The binder, a nanobody, covered a mostly helical surface of a bacterial RelE/ParE family toxin from a type II toxin-antitoxin system. The surface ran from a cluster of acidic side chains, across a hydrophobic stretch where the helices met a strand, to an arginine at the far end.

Target sequence: MRLEFNRQAASDISQIMDYYEGVAGEQLADEFYSELQAYLRKAADSPQKYSIREHGLRQVQLEKFPYHFLFRIVDDNTVRILVVRHHSRRPSLGLHRR

Starting nanobody: QVQLVESGGGMVQPGGSLRLSCAASGFTGKYIYLSWVRRAPGKGPEWVSDIRVGSGATWYADSVKGRFTISRDNAKNTLYLQMNSLKPEDTALYYCARHTPTGILNPDHWGQGTQVTVSS

The two are predicted to dock like this:
Amino acid sequence: MRLEFNRQAASDISQIMDYYEGVAGEQLADEFYSELQAYLRKAADSPQKYSIREHGLRQVQLEKFPYHFLFRIVDDNTVRILVVRHHSRRPSLGLHRR
Amino acid sequence: QVQLVESGGGMVQPGGSLRLSCAASGFTGKYIYLSWVRRAPGKGPEWVSDIRVGSGATWYADSVKGRFTISRDNAKNTLYLQMNSLKPEDTALYYCARHTPTGILNPDHWGQGTQVTVSS
């Protein structure tokens, strides 16, 4: 299915990339990007595999990095990413994004 | 202004090799990824490979690992795809594309494509 990004979710990704590049260099930022990309592909390929949580959102956890993203299926062909956040952030972060 | 122009496509026999080129210039921003994406007849786009401008990190789809090599000549602003051990299923229109973290898996710029045909 096609991926769409809420504008703030796109900003989340850039901020995380900036964080890793700043503290550990380009290699770690690229590793985060690569893992996020792999999990985004999985969610787009089989979005129904992920169970619906509160507020109608589905969650995908990364394996190597302490981040997860929340998404919803918006139509037959489209998945929308609402937030990419660290596991330690408040659970309500990004739930109101559209 | 971002410009992406592919070349180097053609006809080749199974087991053959081909090198694609993409003149790729005009990038702005911190995180730039260049991609090869292919579209076989009657199919949707299939991601082939990425390279990060700057670090030079590379990634490949499982279907091409070990056979294809992405590279970039920074001095010439040229992206390459070396394709070895070509198979009929590699027949496609090959595009170079650019994406950034804010558009992961959604390239914001595409070339016009170069045709690769693998047949006897």

Residues are numbered sequentially along each chain, not by an antibody scheme. Nothing was measured: every structure was predicted, and every effect came from comparing the computed interfaces.

## Mutant 1: A57S

The binder's Ala57, in CDR2, rested against target Asp30. With serine there, predicted affinity was higher than for the starting design. Ser57 kept the contact and added a hydrogen bond to Asp30, so a small hydroxyl probably suited the carboxylate. This became the running best.

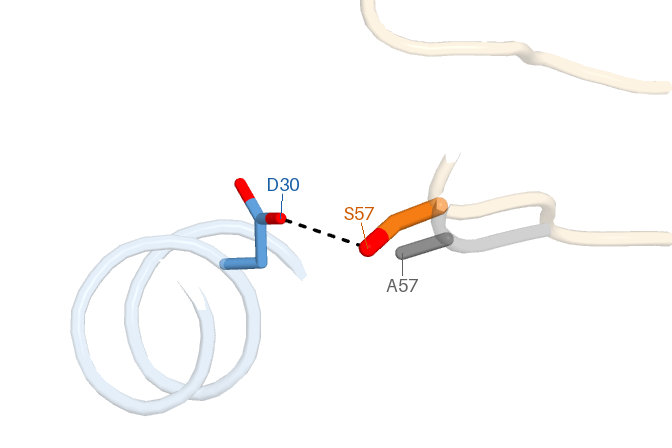
A57S beside target Asp30, with the old side chain in gray, the new one in orange and the target in blue. Throughout, dashed lines are the polar contacts of just the one model drawn; the discussion ignores those that don't recur across predictions.

## Mutant 2: L105G

Leu105, in CDR3, lay against target Leu3 and Arg41. Computed binding went down with glycine, and the edit was dropped. Gly105 made no lasting contact, and the missing side chain likely left hydrophobic surface uncovered.

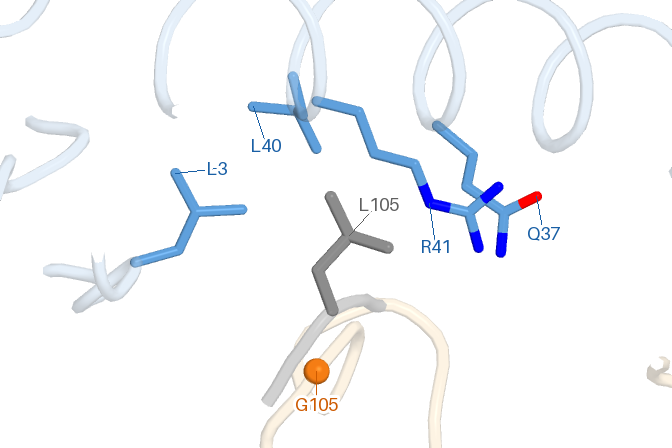
L105G with target Leu3, Gln37, Leu40 and Arg41.

## Mutant 3: Y31H

In CDR1, Tyr31 pressed on target Met17 and Asp18, hydrogen bonding to their backbone and to the Asp18 and Glu21 side chains. The mutant was predicted to bind worse, so tyrosine stayed. His31 touched target Ser14 and Met17 and still bonded to the carboxylates, but lost the backbone bonds, perhaps because of its shorter reach.

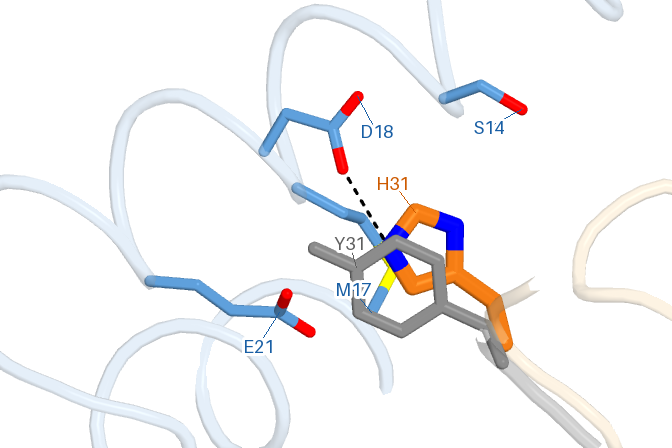
Y31H with target Ser14, Met17, Asp18 and Glu21.

## Mutant 4: R52D

Arg52 of CDR2 formed salt bridges with target Glu21, Glu26 and Asp30. Reversing its charge was expected to reduce affinity, and arginine was retained. Asp52 lost those bridges and put a negative charge near Glu26 and Asp30, which presumably repelled it.

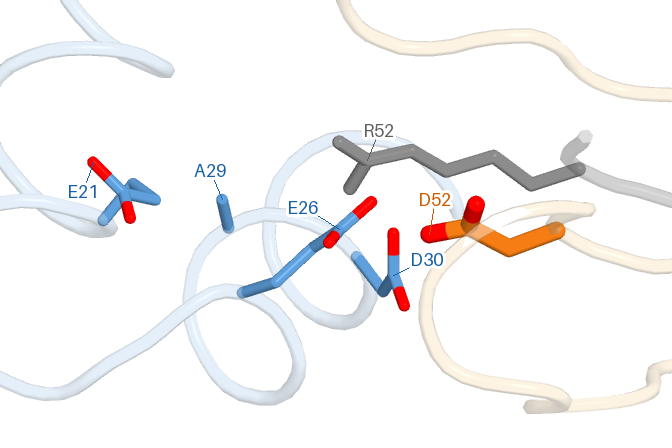
R52D among target Glu21, Glu26 and Asp30.

## Mutant 5: P101L

Pro101, in CDR3, touched target Met17. Computed binding went up sharply with leucine, making this the running best. Leu101 lay against target Ile13, Ser14 and Tyr33, and binder Ile104 gained contact with target Phe5. The larger nonpolar side chain probably filled the space between the helices well enough to outweigh hydrogen bonds lost by binder Tyr31 and Asp50.

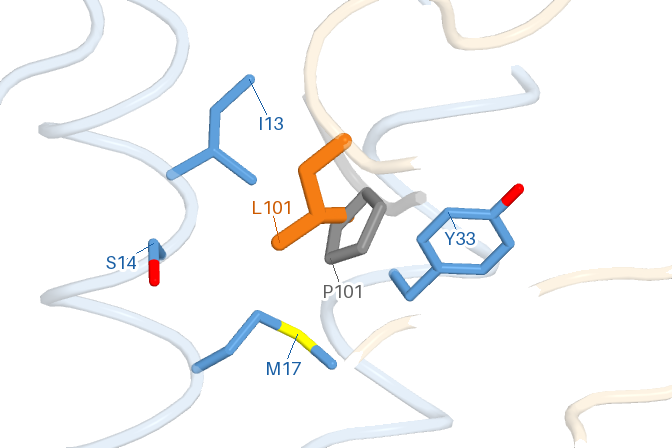
P101L with target Ile13, Ser14, Met17 and Tyr33.

## Mutant 6: H99R

His99 of CDR3 hydrogen bonded to target Tyr33. Predicted affinity was lower with arginine, which was not kept. Arg99 bonded to target Tyr33 and Gln37 but sat near the like charge of target Arg41. That repulsion, or the contacts lost by binder Asp50 and Ile104, may have been responsible.

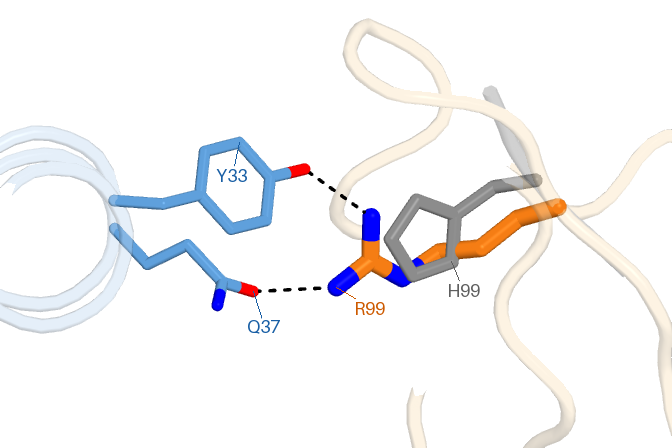
H99R with target Tyr33 and Gln37.

## Mutant 7: G54K

Gly54, in CDR2, had no consistent contact with the target. Lysine left computed binding about the same, and the running best stood. Lys54 formed a salt bridge with target Glu26, but binder Arg52 lost its own to that residue, as did binder Lys30 to target Glu21. The gain and losses may have cancelled.

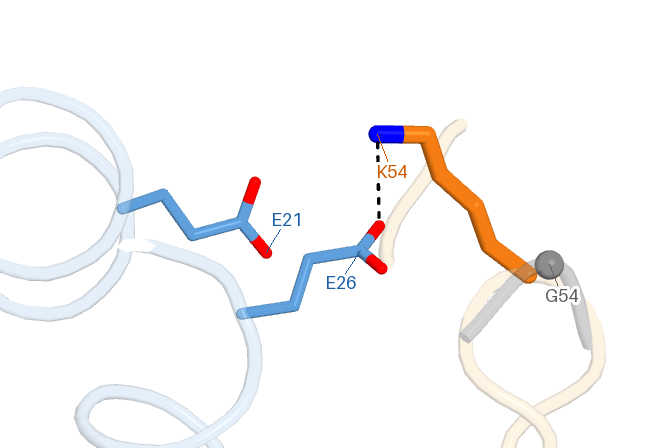
G54K near target Glu21 and Glu26.

## Mutant 8: Y31R, L101Q, I104L

Binder Tyr31 lay on target Met17, Asp18 and Glu21, Leu101 on target Ile13, Ser14 and Tyr33, and Ile104 on target Phe5, Tyr33 and Leu40. The combination was predicted to bind far worse and was discarded.

Arg31 formed salt bridges with target Asp18 and Glu21, Gln101 kept leucine's neighbors, and Leu104 shifted to target Gln37 and Arg41. A polar amide in a nonpolar spot and displaced CDR3 packing were plausible costs, though no single edit could be blamed.

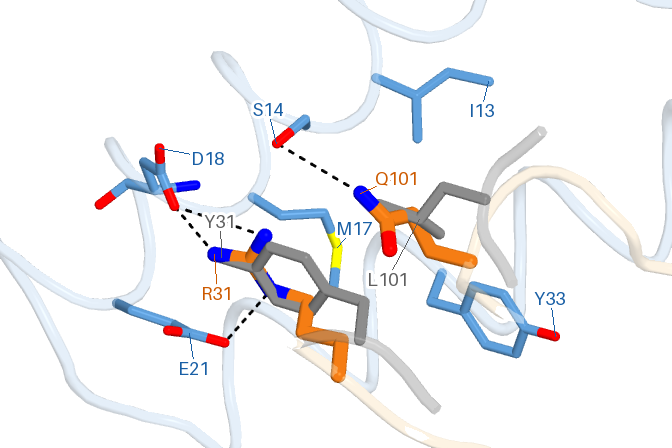
Y31R and L101Q with target Ile13, Ser14, Met17, Asp18, Glu21 and Tyr33.

## Mutant 9: Y33F, S57A, I104L

The binder's Tyr33, in CDR1, touched the target's Tyr33. Ser57 hydrogen bonded to target Asp30, and Ile104 met target Phe5, Tyr33 and Leu40. Together the edits were expected to reduce affinity, and none was carried forward.

Phe33 kept the ring contact, Ala57 lost the hydrogen bond, and Leu104 traded target Phe5 and Tyr33 for Leu3, Gln37 and Arg41. Undoing A57S probably contributed, but the other edits' shares were unresolved.

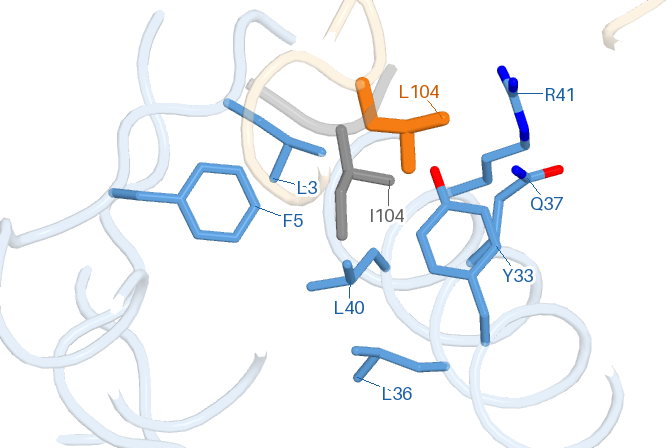
I104L with target Leu3, Phe5, Tyr33, Gln37, Leu40 and Arg41.

## Mutant 10: Y33F, S55T, H99Y

Binder Tyr33 leaned on target Tyr33, to which His99 hydrogen bonded, while Ser55 in CDR2 touched target Glu26 and bonded to target Asp30. This mutant was predicted to bind better and became the running best.

Phe33 held the ring contact, Thr55 added packing against target Asp30, and Tyr99 hydrogen bonded to target Tyr33 and Gln37. Tyrosine thus reached the same partners as Arg99 had, without the charge. That may have helped, although the edits were not tested separately.

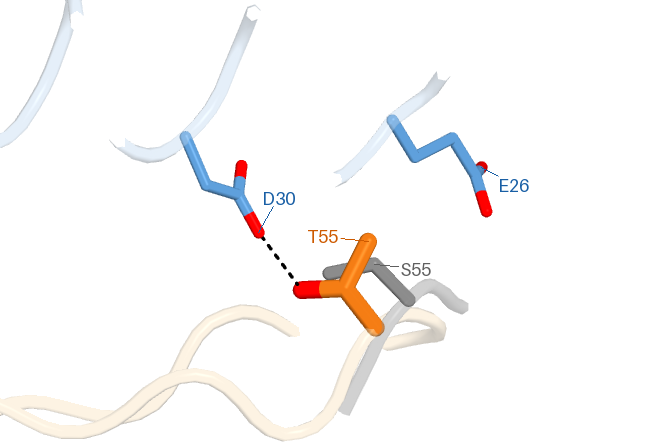
S55T beside target Glu26 and Asp30.

## Mutant 11: K30R

Lys30 of CDR1 paired with the charges of target Asp18 and Glu21. Predicted affinity hardly moved with arginine, so lysine stayed. Arg30 made the same salt bridges, suggesting that either positive side chain served.

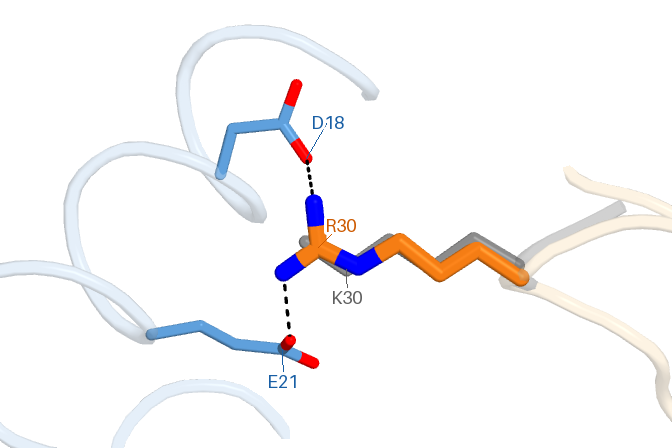
K30R with target Asp18 and Glu21.

## Mutant 12: T100G

Thr100, in CDR3, made no persistent target contact. With glycine, computed binding went down steeply, and the edit was rejected. Gly100 made none either, and the small shifts elsewhere did not explain the drop. Glycine may have loosened the loop that positioned binder Tyr99 and Leu101.

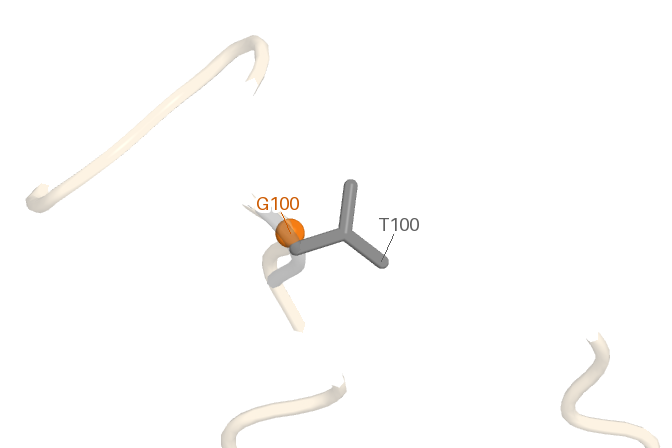
T100G, with no target residue close enough to draw.

## Mutant 13: G54K

Binder Gly54 still had no regular target partner in the running best. Lysine was again predicted to leave binding about unchanged and was not adopted. Lys54 lay against target Glu26 and formed a salt bridge with it, this time without losses elsewhere. Such a pair may add little if exposed to water.

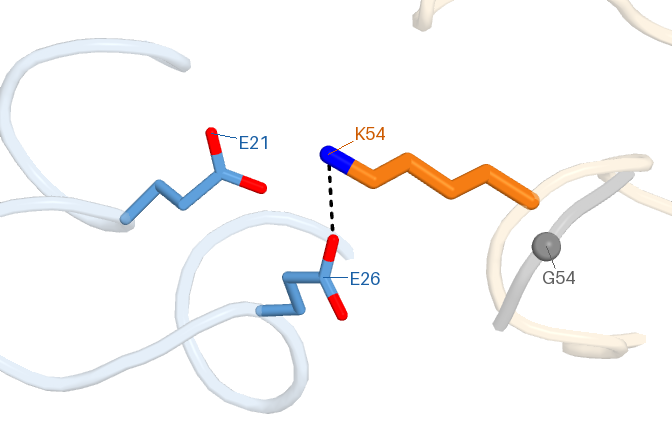
G54K beside target Glu21 and Glu26.

## Mutant 14: F33L

The binder's Phe33 sat against the target's Tyr33. Predicted affinity was far lower with leucine, so phenylalanine remained. The mutant could not be placed reliably on the target, leaving no contacts to interpret. Since tyrosine and phenylalanine had both supported the interface, an aromatic ring seemed important here.

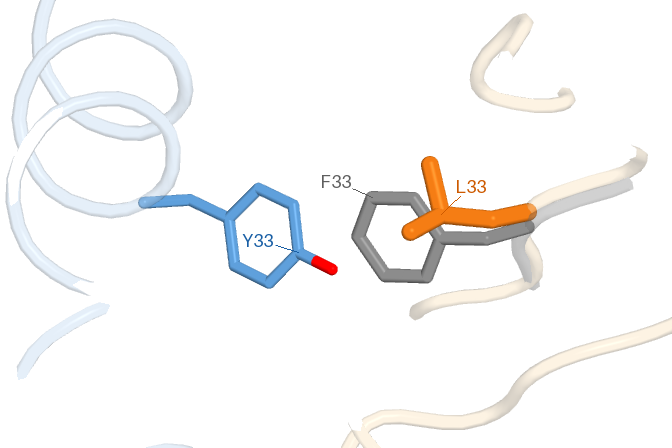
F33L beside target Tyr33.

## Mutant 15: F33Y, S57A, L105G

Binder Phe33 touched target Tyr33, Ser57 bonded to target Asp30, and Leu105 covered target Leu3, Gln37 and Arg41. These edits were expected to reduce affinity greatly and were set aside. The ring contact survived, but Ala57 lost its hydrogen bond and Gly105 lost steady contact. Alanine and glycine had each been the poorer choice at these positions before, so both likely contributed.

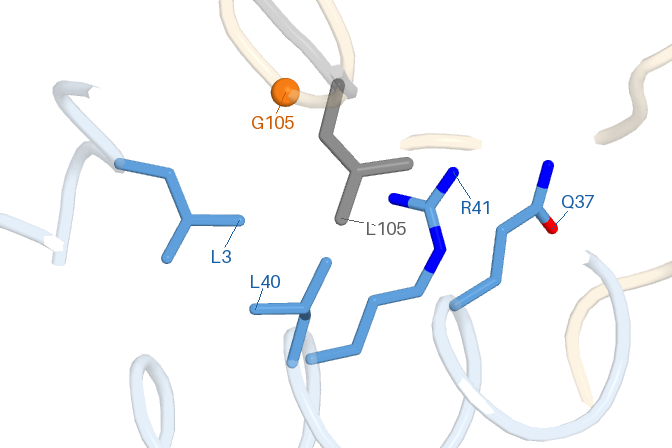
L105G near target Leu3, Gln37, Leu40 and Arg41.

## Mutant 16: G103M

Gly103, in CDR3, only grazed target Phe5. The methionine mutant was predicted to bind worse, and glycine stayed. Met103 merely brushed target Arg2, Leu3 and Phe5, so the contacts gave no clear cause. The loop may have needed a backbone shape that glycine adopts more easily.

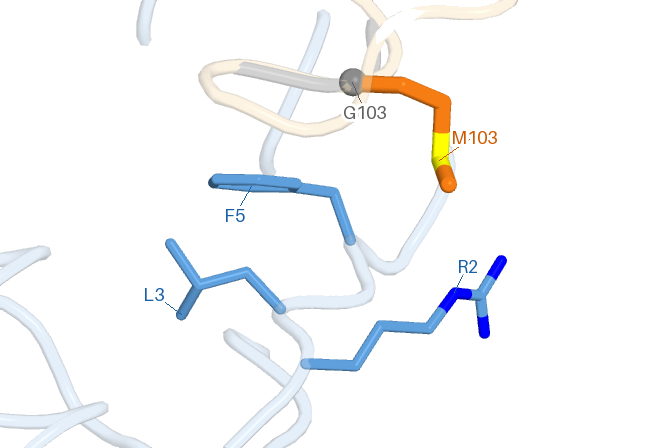
G103M with target Arg2, Leu3 and Phe5.

## Mutant 17: R52K, T55V, N106L

Binder Arg52 formed salt bridges with target Glu21 and Asp30, Thr55 touched target Glu26 and hydrogen bonded to Asp30, and Asn106 in CDR3 skimmed target Leu3. Computed binding went far down, leaving the running best in place. No dependable arrangement of the complex emerged. A shorter cation and a missing hydroxyl might have suited the acidic patch poorly, but the edits' effects could not be separated.

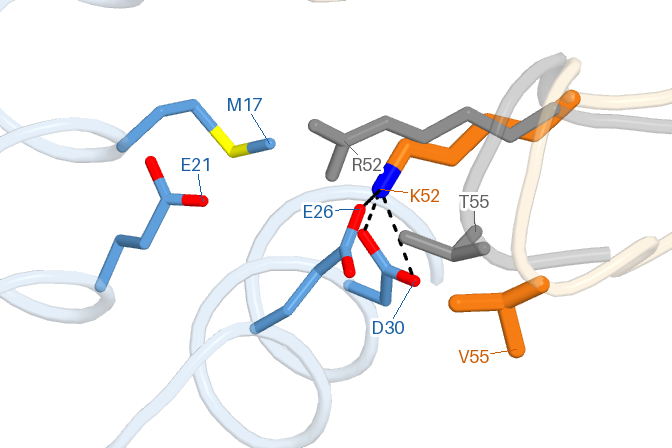
R52K and T55V with target Met17, Glu21, Glu26 and Asp30.

## Mutant 18: L105I

Binder Leu105 lay against target Leu3, Gln37 and Arg41. Its isomer gave much lower predicted affinity and was not kept. Ile105 still touched Leu3 and Arg41 but lost Gln37, a modest change for so large an effect. Branching next to the backbone may have fitted poorly, so shape seemed to matter as well as bulk.

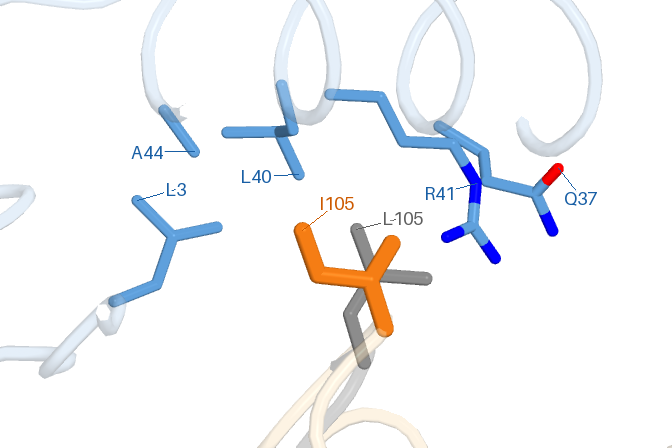
L105I with target Leu3, Gln37, Leu40, Arg41 and Ala44.

## Mutant 19: R52N, T102I, I104F

Binder Arg52 paired with target Glu21 and Asp30, Thr102 touched target Ala10, and Ile104 nestled among target Phe5, Ile13, Tyr33 and Leu40. The mutant was predicted to bind far worse and was dropped. Its placement was too uncertain to assign contacts. Lost charge at position 52 would fit the R52D result, and crowding in CDR3 was also possible.

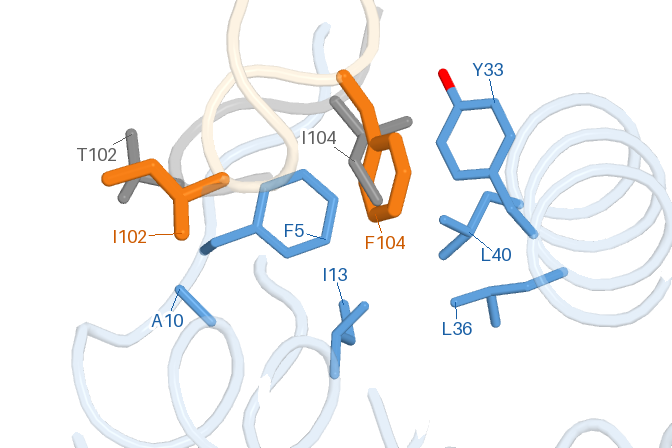
I104F and T102I with target Phe5, Ala10, Ile13, Tyr33, Leu36 and Leu40.

## The best design

Mutant 10 was the best overall, carrying Y33F, S55T, A57S, H99Y and P101L. Its predicted affinity was far higher than the starting nanobody's, and its interface was modelled with confidence.

Final sequence: QVQLVESGGGMVQPGGSLRLSCAASGFTGKYIFLSWVRRAPGKGPEWVSDIRVGTGSTWYADSVKGRFTISRDNAKNTLYLQMNSLKPEDTALYYCARYTLTGILNPDHWGQGTQVTVSS

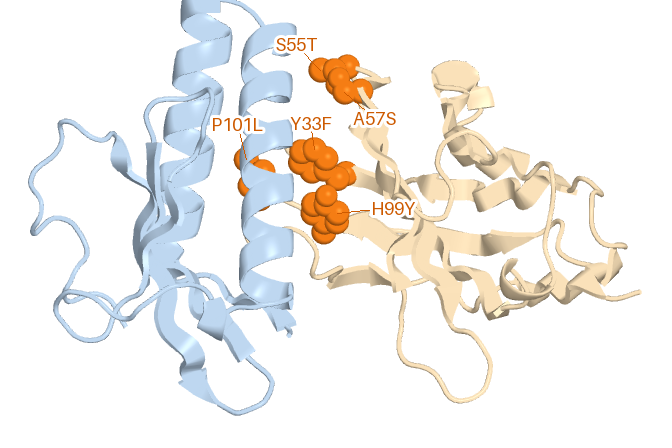
The whole final complex, with the target pale blue, the binder pale orange and the side chains that differ from the start as orange spheres.

## What this target wants from a binder

On the target's hydrophobic stretch, the predictions favored closely fitted aliphatic side chains from CDR3. Leu101, against target Ile13, Ser14 and Tyr33, gave the largest gain. Ile104 reached target Phe5 and Leu40, and Leu105 covered target Leu3, Gln37 and Arg41. Around target Tyr33, they favored an aromatic ring at binder position 33 and an uncharged hydrogen-bonding residue at 99.

At the acidic patch, the preferred binder residues were Arg52 for salt bridges, Tyr31 for packing and hydrogen bonds, and either lysine or arginine at 30. Small hydroxyl side chains at 55 and 57 bonded to target Asp30, with the benefit isolated only for Ser57. Extra positive charge at 54 added nothing evident.

The predictions argued against negative charge at binder position 52, arginine at 99 near target Arg41, histidine at 31, leucine at 33, and glycine or even isoleucine at 105. Replacements for Ile104 also fared badly, though only tested alongside other edits. Finally, they favored leaving the binder's Thr100 and Gly103 alone, probably because these residues shaped the loop despite having little contact with the target.